Scientist: The target is a DUF86 domain-containing protein from Pseudomonadota: MKRAELRIPEYIAHILEAIGRIAQYTEAMDEESFLRNILVQDAVIRNIEVIGEAACNIERASPAFIADHHGTPWSTMIAMRNRVSHGYMTINFSLVWKTLQNDLPALAKPIRALRDHG

The starting design is a 67-residue minibinder: MTDEEIIALFKEQKEEFKKAKKKLSPEEFEDYKSSSKSFMLGFNVPPNADEKRIKKYEKVYEKLIKP

Computed backbone of the complex, before any changes:
């Protein structure tokens, strides 16, 4: 096992922790309150960067791990980090809100499976 | 980002989509497609995009992820 591959469980934990923080920060909100709350918006974006960076680190550490787990949307997570880093002022927070409510649990599910079995 | 840049970003997902389809059951693949589309639209569509432009991006992405 390569030394970089020893950190993959750490990167997986970072993804799950960031998803959990996003859920916690938005738990008591509705769309209107989210759109008015720049502090929570910034916190959400920061954690999306964490998710994407961890996915980048896994890909860099072990392309074989990515190849063995193509059921996980690695490229989606990586693309989100690149987009957020280069264009945060162009983010549509109404669409972000819908994504967090509808699809964040679906992102977490394959990642938890990797932590438990991977 | 311009329309061309956003579409190029969506095209980068196509090869990973093909690989995911080979690994997943039909039900799991539907979940993968929905999550991928939702996250890519949520973080890449400009804040001033009107409904027509948003639907354009949705259609482009759905074409790329079709089997």
């Amino acid at each position: 096992m390569k030394r970089a591959e020893l950190r993959i469980p750490e990167y997986i934990a970072h993804i799950l922790e960031a998803i959990g923080r996003i859920a916690q920060y938005t738990e008591a909100m509705d769309e209107e309150s989210f759109l008015r709350n720049i502090l929570v918006q910034d916190a959400v974006i920061r954690n999306i960067e964490v998710i994407g960076e961890a996915a980048c680190n896994i890909e860099r550490a072990s392309p074989a791990f990515i190849a063995d787990h193509h059921g996980t949307p690695w490229s989606t997570m990586i693309a989100m980090r690149n987009r957020v880093s280069h264009g945060y002022m162009t983010i549509n927070f109404s669409l972000v809100w819908k994504t967090l409510q509808n699809d964040l649990p679906a992102l977490a599910k394959p990642i938890r499976a990797l932590r438990d079995h991977g | 980002m311009t329309d061309e840049e956003i579409i190029a970003l969506f095209k980068e997902q196509k090869e990973e989509f093909k690989k995911a389809k080979k690994k997943l059951s039909p039900e799991e693949f539907e979940d993968y497609k929905s999550s991928s589309k939702s996250f890519m639209l949520g973080f890449n569509v400009p804040p001033n995009a009107d409904e027509k432009r948003i639907k354009k991006y949705e259609k482009v992405y759905e074409k790329l992820i079709k089997p």

Where do they meet?

Colleague: The binder's second helix lies across a largely hydrophobic target patch around Ile48, Met80, Val96 and Leu107. Its first helix runs past the target's His70 and Ser75, and the loop after its second helix reaches the target's Thr90 and Ile91. All structures and effects here come from prediction, with no binding measured.

Scientist: What does mutating the binder's phenylalanine 43 to glutamine do?

Colleague: It gives a predicted loss. In the second helix, Phe43 nestles against the target's Ile45, Ile48, Met80 and Val96, and a polar amide probably suits those greasy neighbors poorly. The variant cannot be placed reliably.

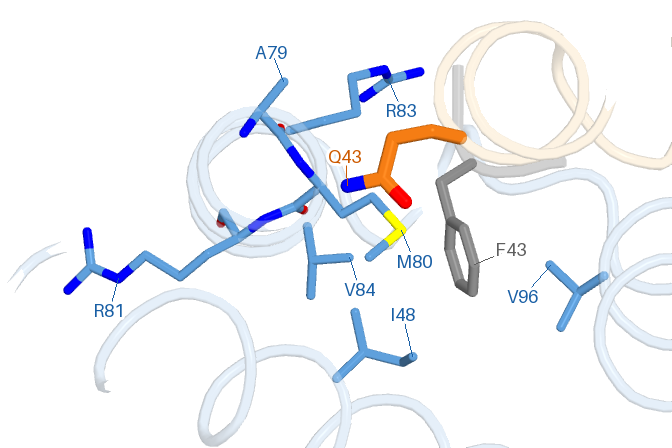
Phenylalanine 43 to glutamine, overlaid on the earlier pose near Ile48, Met80 and Val96, with the old side chain gray, the new orange and target residues blue. Throughout, dashed lines are the polar contacts of just the one model drawn; the text follows the consensus of the predictions, so the two can differ.

Scientist: And proline 46 to aspartate, in the loop?

Colleague: That is disfavored by the calculation, and the pose becomes uncertain. Pro46 only grazes the target's Thr90 and Asn92, so its ring may matter more for shaping the loop.

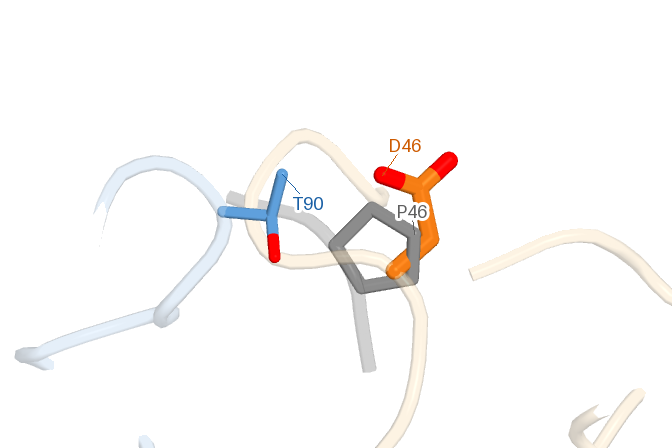
Proline 46 to aspartate, overlaid on the earlier pose near the target's Thr90.

Scientist: Alanine 20 to glycine, in the first helix?

Colleague: It is predicted to bind more weakly, with no dependable pose. Ala20 hardly reaches the target's His70, but glycine tends to destabilize helices, which could be the cost.

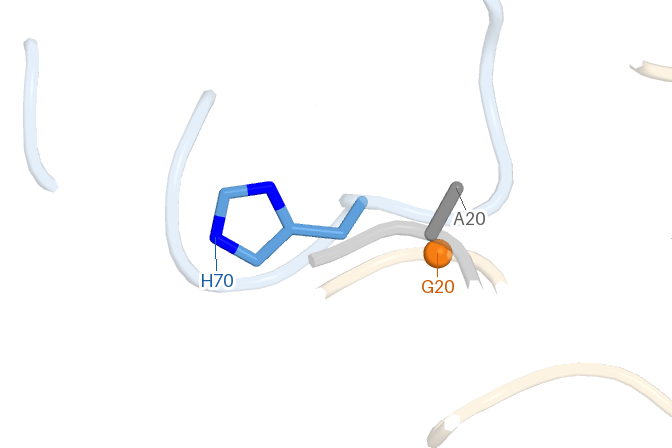
Alanine 20 to glycine, with the target's His70.

Scientist: What about proline 47 to glycine, in the loop?

Colleague: A predicted gain, so this becomes the parent sequence. Pro47 rests against the target's Thr90 and Ile91, whereas Gly47 forms a backbone-to-backbone hydrogen bond with Thr90, perhaps because the loop is freer. The binder's Glu16 also gains hydrogen bonds to the target's Trp74 and Ser75, though some packing elsewhere disappears.

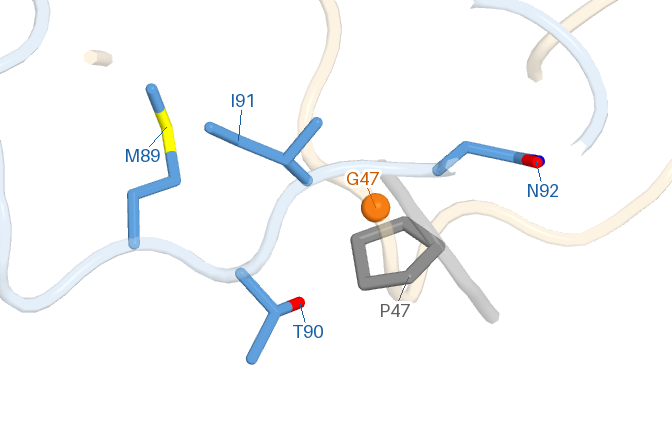
Proline 47 to glycine, with the target's Thr90, Ile91 and Asn92.

Scientist: Phenylalanine 39 to tryptophan, methionine 40 to threonine and valine 45 to aspartate together?

Colleague: The predicted loss is large, and no trustworthy pose emerges. Phe39 sits among the target's Met80, Thr99, Leu104 and Leu107, Met40 covers Thr76 and Ala79, and Val45 skims Thr90. Tryptophan may be too bulky and threonine too short, but the effects cannot be separated.

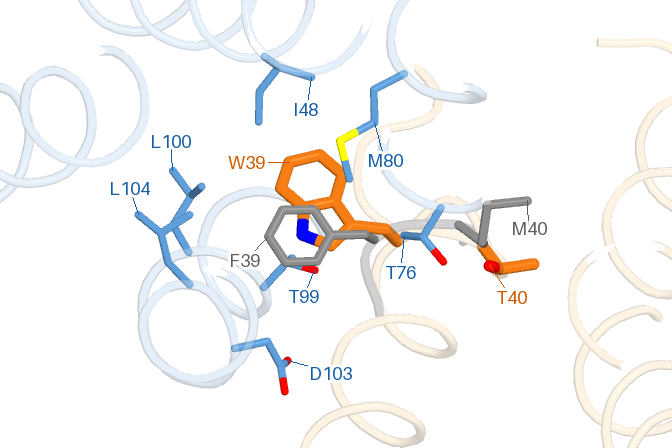
Phenylalanine 39 to tryptophan and methionine 40 to threonine, overlaid on the earlier pose near the target's Thr76, Met80 and Leu104.

Scientist: Lysine 23 to arginine with phenylalanine 39 to aspartate?

Colleague: This variant is strongly disfavored, its placement unresolved. Lys23 just brushes the target's His70 and Gly71, and arginine keeps its charge. The likelier cause is replacing Phe39 with a negative charge among hydrophobic residues and near the target's Asp103.

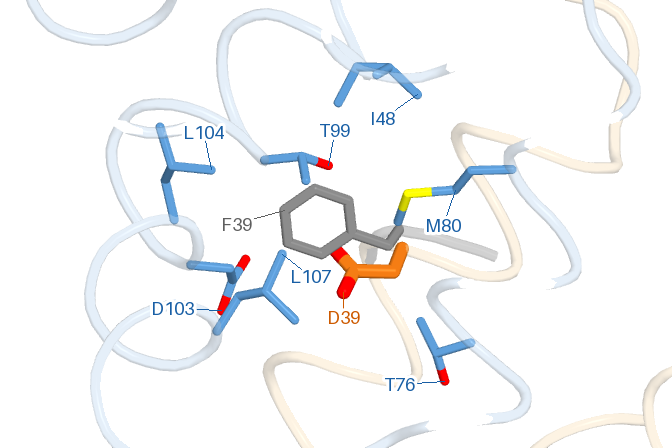
Phenylalanine 39 to aspartate, overlaid on the earlier pose near the target's Met80, Asp103 and Leu107.

Scientist: Aspartate 31 to tyrosine, in the second helix?

Colleague: It is predicted to bind much more weakly, and lacks a reliable pose. Asp31 has only marginal contact with the target's Ala106. A big ring might not fit, but the contacts don't establish that.

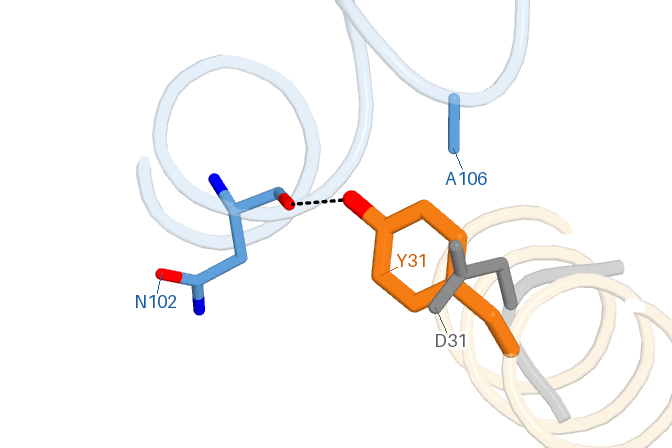
Aspartate 31 to tyrosine, with the target's Asn102 and Ala106.

Scientist: Serine 35 to isoleucine and glycine 42 to isoleucine, along that helix?

Colleague: The pair brings a large predicted gain and enters the parent sequence. Ser35 meets the target's Asp103, while Ile35 also reaches Ala106 and Leu107. Gly42 offers almost no contact, while Ile42 settles against the target's Leu95, Val96 and Thr99. Both plausibly bury hydrophobic surface that was left uncovered, though neither can be credited alone.

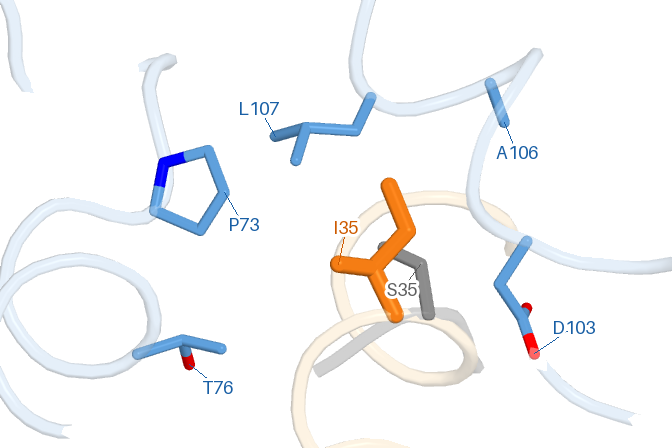
Serine 35 to isoleucine, with the target's Asp103, Ala106 and Leu107.

Scientist: Phenylalanine 39 to methionine, leucine 41 to methionine and glycine 47 to alanine?

Colleague: The calculation strongly disfavors them. Met39 keeps the target's Thr76, Met80 and Thr99 but misses Ile48, and the binder's Ile35 loses Ala106 and Leu107. Position 41 still only grazes the target's Leu95, while Ala47 adds packing against Thr90 and Ile91. Poorer packing along the second helix may outweigh that addition.

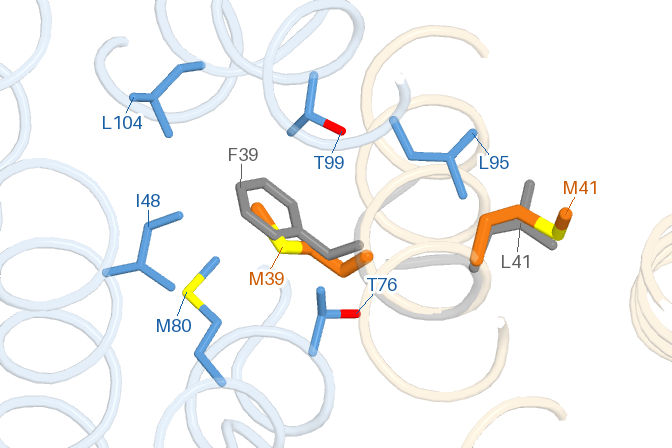
Phenylalanine 39 to methionine and leucine 41 to methionine, with the target's Ile48, Met80 and Leu95.

Scientist: Glutamate 12 to lysine, aspartate 31 to alanine and phenylalanine 43 to methionine?

Colleague: These are predicted to bind more tightly and join the parent sequence. Unlike Glu12, Lys12 lies against the target's Ser75, and the binder's Leu9 now meets Ser75 and Ala79. Ala31 has less contact with the target's Ala106. Met43 gives up Ile48 and a backbone hydrogen bond to Arg83, but still packs with Ala79, Met80 and Arg83. Unlike glutamine it stays hydrophobic, though its own contribution is unknown.

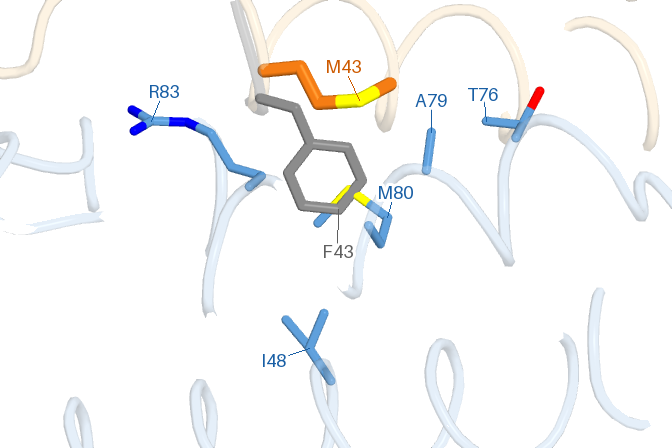
Phenylalanine 43 to methionine, with the target's Ala79, Met80 and Arg83.

Scientist: Alanine 49 to glutamine, in the loop?

Colleague: That produces a large predicted loss. Ala49's backbone hydrogen-bonds to the target's Asn92, whereas Gln49 has no lasting contact. The binder's Leu9 and Lys12 also lose their contacts, suggesting that the longer side chain shifts the whole binder.

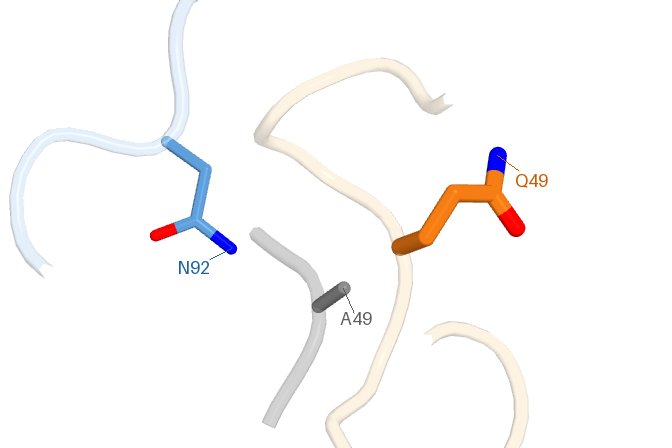
Alanine 49 to glutamine, with the target's Asn92.

Scientist: Serine 38 to aspartate, in the second helix?

Colleague: The prediction is essentially unchanged, and the parent sequence stays. Ser38 hydrogen-bonds to the target's Asp103. Asp38 loses that bond and brings like charges together, yet packs against Thr99 and Asp103, which may compensate.

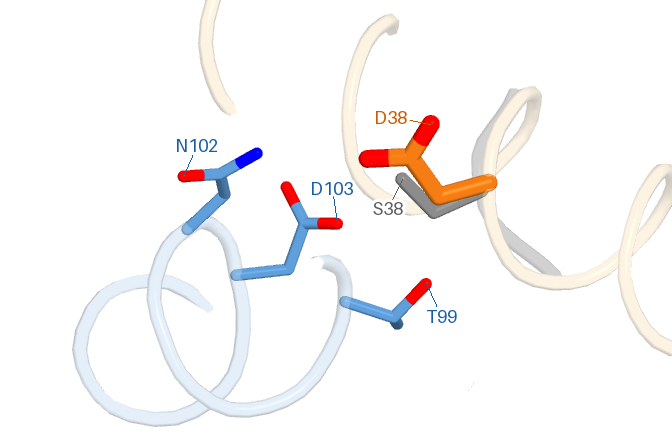
Serine 38 to aspartate, with the target's Thr99 and Asp103.

Scientist: Glutamate 16 to serine with glycine 47 to isoleucine?

Colleague: Much weaker binding is predicted. Ser16 keeps a hydrogen bond to the target's Ser75 but loses Glu16's packing and its bond to that residue's backbone. Ile47 trades a bond to the target's Asn92 for one to Thr90, plus packing with Thr90 and Ile91. Either mutation could be responsible.

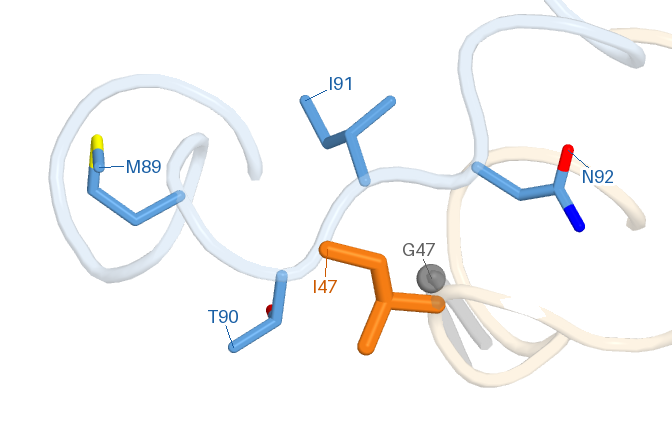
Glycine 47 to isoleucine, with the target's Thr90, Ile91 and Asn92.

Scientist: Lysine 23 to glutamine, in the first helix?

Colleague: The calculation is indifferent, so it isn't kept. Lys23 skims the target's Gly71, while Gln23 hydrogen-bonds to the backbone of His70 and Gly71. Losses elsewhere, including the bond from the binder's Gln13 to the target's Thr76, may cancel the benefit.

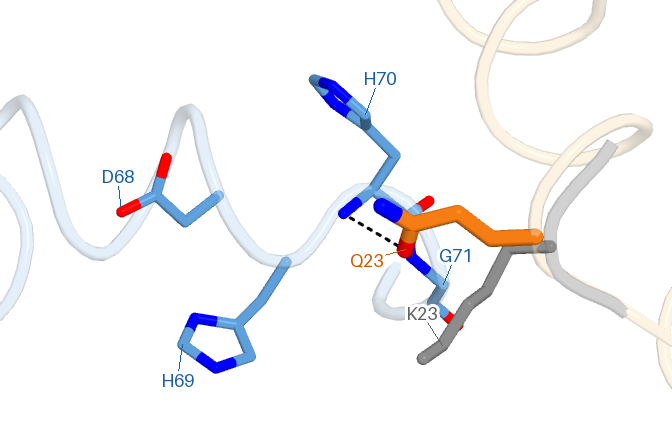
Lysine 23 to glutamine, with the target's His70 and Gly71.

Scientist: Leucine 9 to glutamate, earlier in that helix?

Colleague: A predicted loss. Leu9 covers the target's Ser75 and Ala79, but Glu9 makes no stable contact, presumably because its charge prefers water. The binder's Lys12 also leaves Ser75.

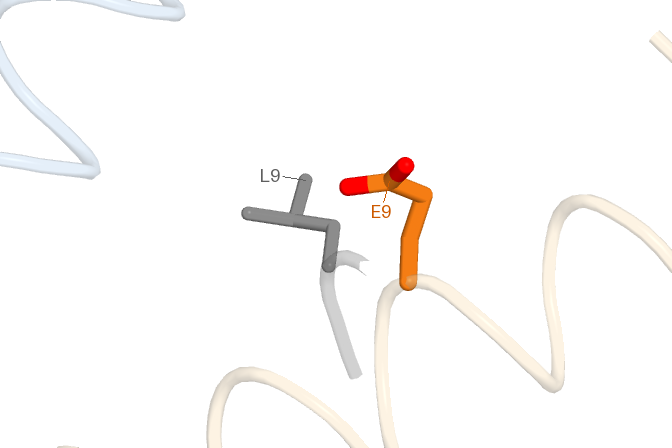
Leucine 9 to glutamate, with the old binder overlaid on the new pose and no target residue close enough to draw.

Scientist: Leucine 9 to valine with glutamate 16 to alanine?

Colleague: Together they are strongly disfavored by the calculation. Val9 loses the target's Ser75 and Ala79, and Ala16 cannot make Glu16's hydrogen bonds to Ser75. Both side chains are shorter, so reach may matter.

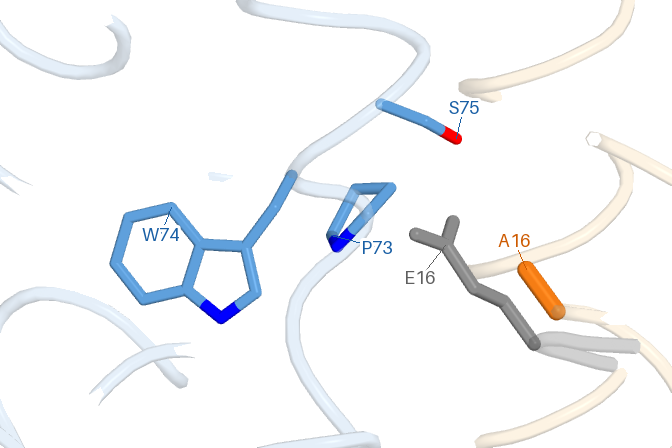
Glutamate 16 to alanine, with the target's Trp74 and Ser75.

Scientist: Phenylalanine 10 to valine, also in the first helix?

Colleague: It is favored by the calculation and becomes the parent sequence. Neither side chain consistently touches the target. The binder's Val45 gains contact with the target's Asn92, but the contacts don't really explain the result.

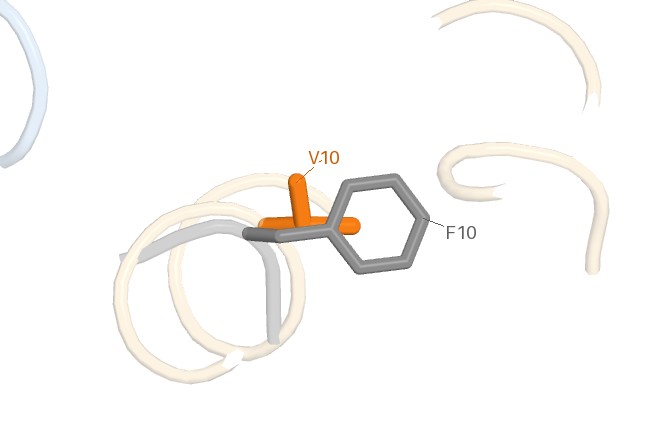
Phenylalanine 10 to valine, with no target residue close enough to draw.

Scientist: Glutamate 16 to aspartate with tyrosine 61 to methionine?

Colleague: The variant is predicted to bind far more weakly. Asp16 keeps the charge and a hydrogen bond to the target's Ser75, but loses the packing and the bond to its backbone. Position 61, in the third helix, has no steady target contact either way, though methionine could disturb the binder's fold.

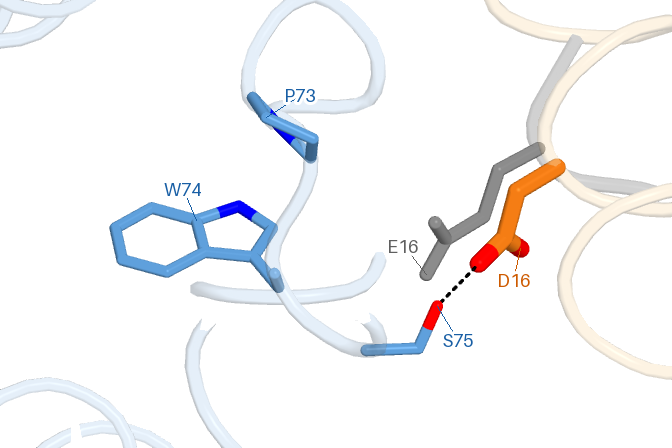
Glutamate 16 to aspartate, with the target's Trp74 and Ser75.

Scientist: Which design comes out ahead overall?

Colleague: The one with Val10, Lys12, Ala31, Ile35, Ile42, Met43 and Gly47, which has a confident modelled interface and a large predicted gain over the start: MTDEEIIALVKKQKEEFKKAKKKLSPEEFEAYKSISKSFMLIMNVPGNADEKRIKKYEKVYEKLIKP

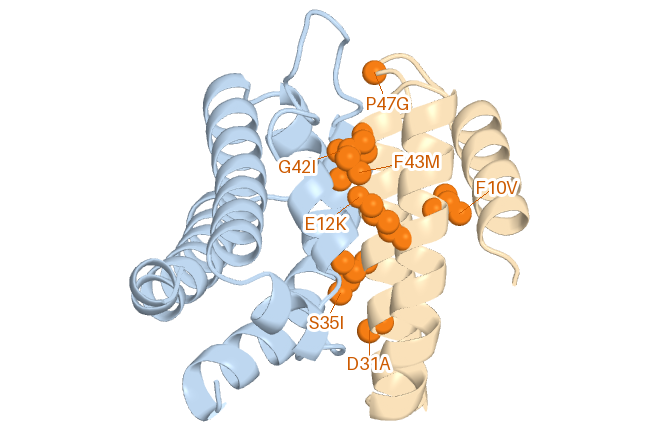
The final complex, with the target pale blue, the binder pale orange and side chains that differ from the start as orange spheres.

Scientist: So what does this target want from a binder?

Colleague: The predictions favor a hydrophobic face on the binder's second helix: isoleucine at 35 and 42, phenylalanine at 39, and methionine or phenylalanine at 43, covering the target's Met80, Leu95, Val96 and Leu107. They favor Leu9 and Glu16 reaching the target's Ser75, and a loop with Pro46, Gly47 and Ala49 whose backbone bonds to the target's Thr90 and Asn92.

They disfavor glutamine at 43 or 49, tyrosine at 31, glycine at 20, and negative charge at 9 or 46. Replacing Phe39 or shortening Glu16 also looks costly, although those mutations always come with others. Binder positions 23 and 38 tolerate the single polar swaps tried, and extra hydrogen bonds alone do not ensure a predicted gain.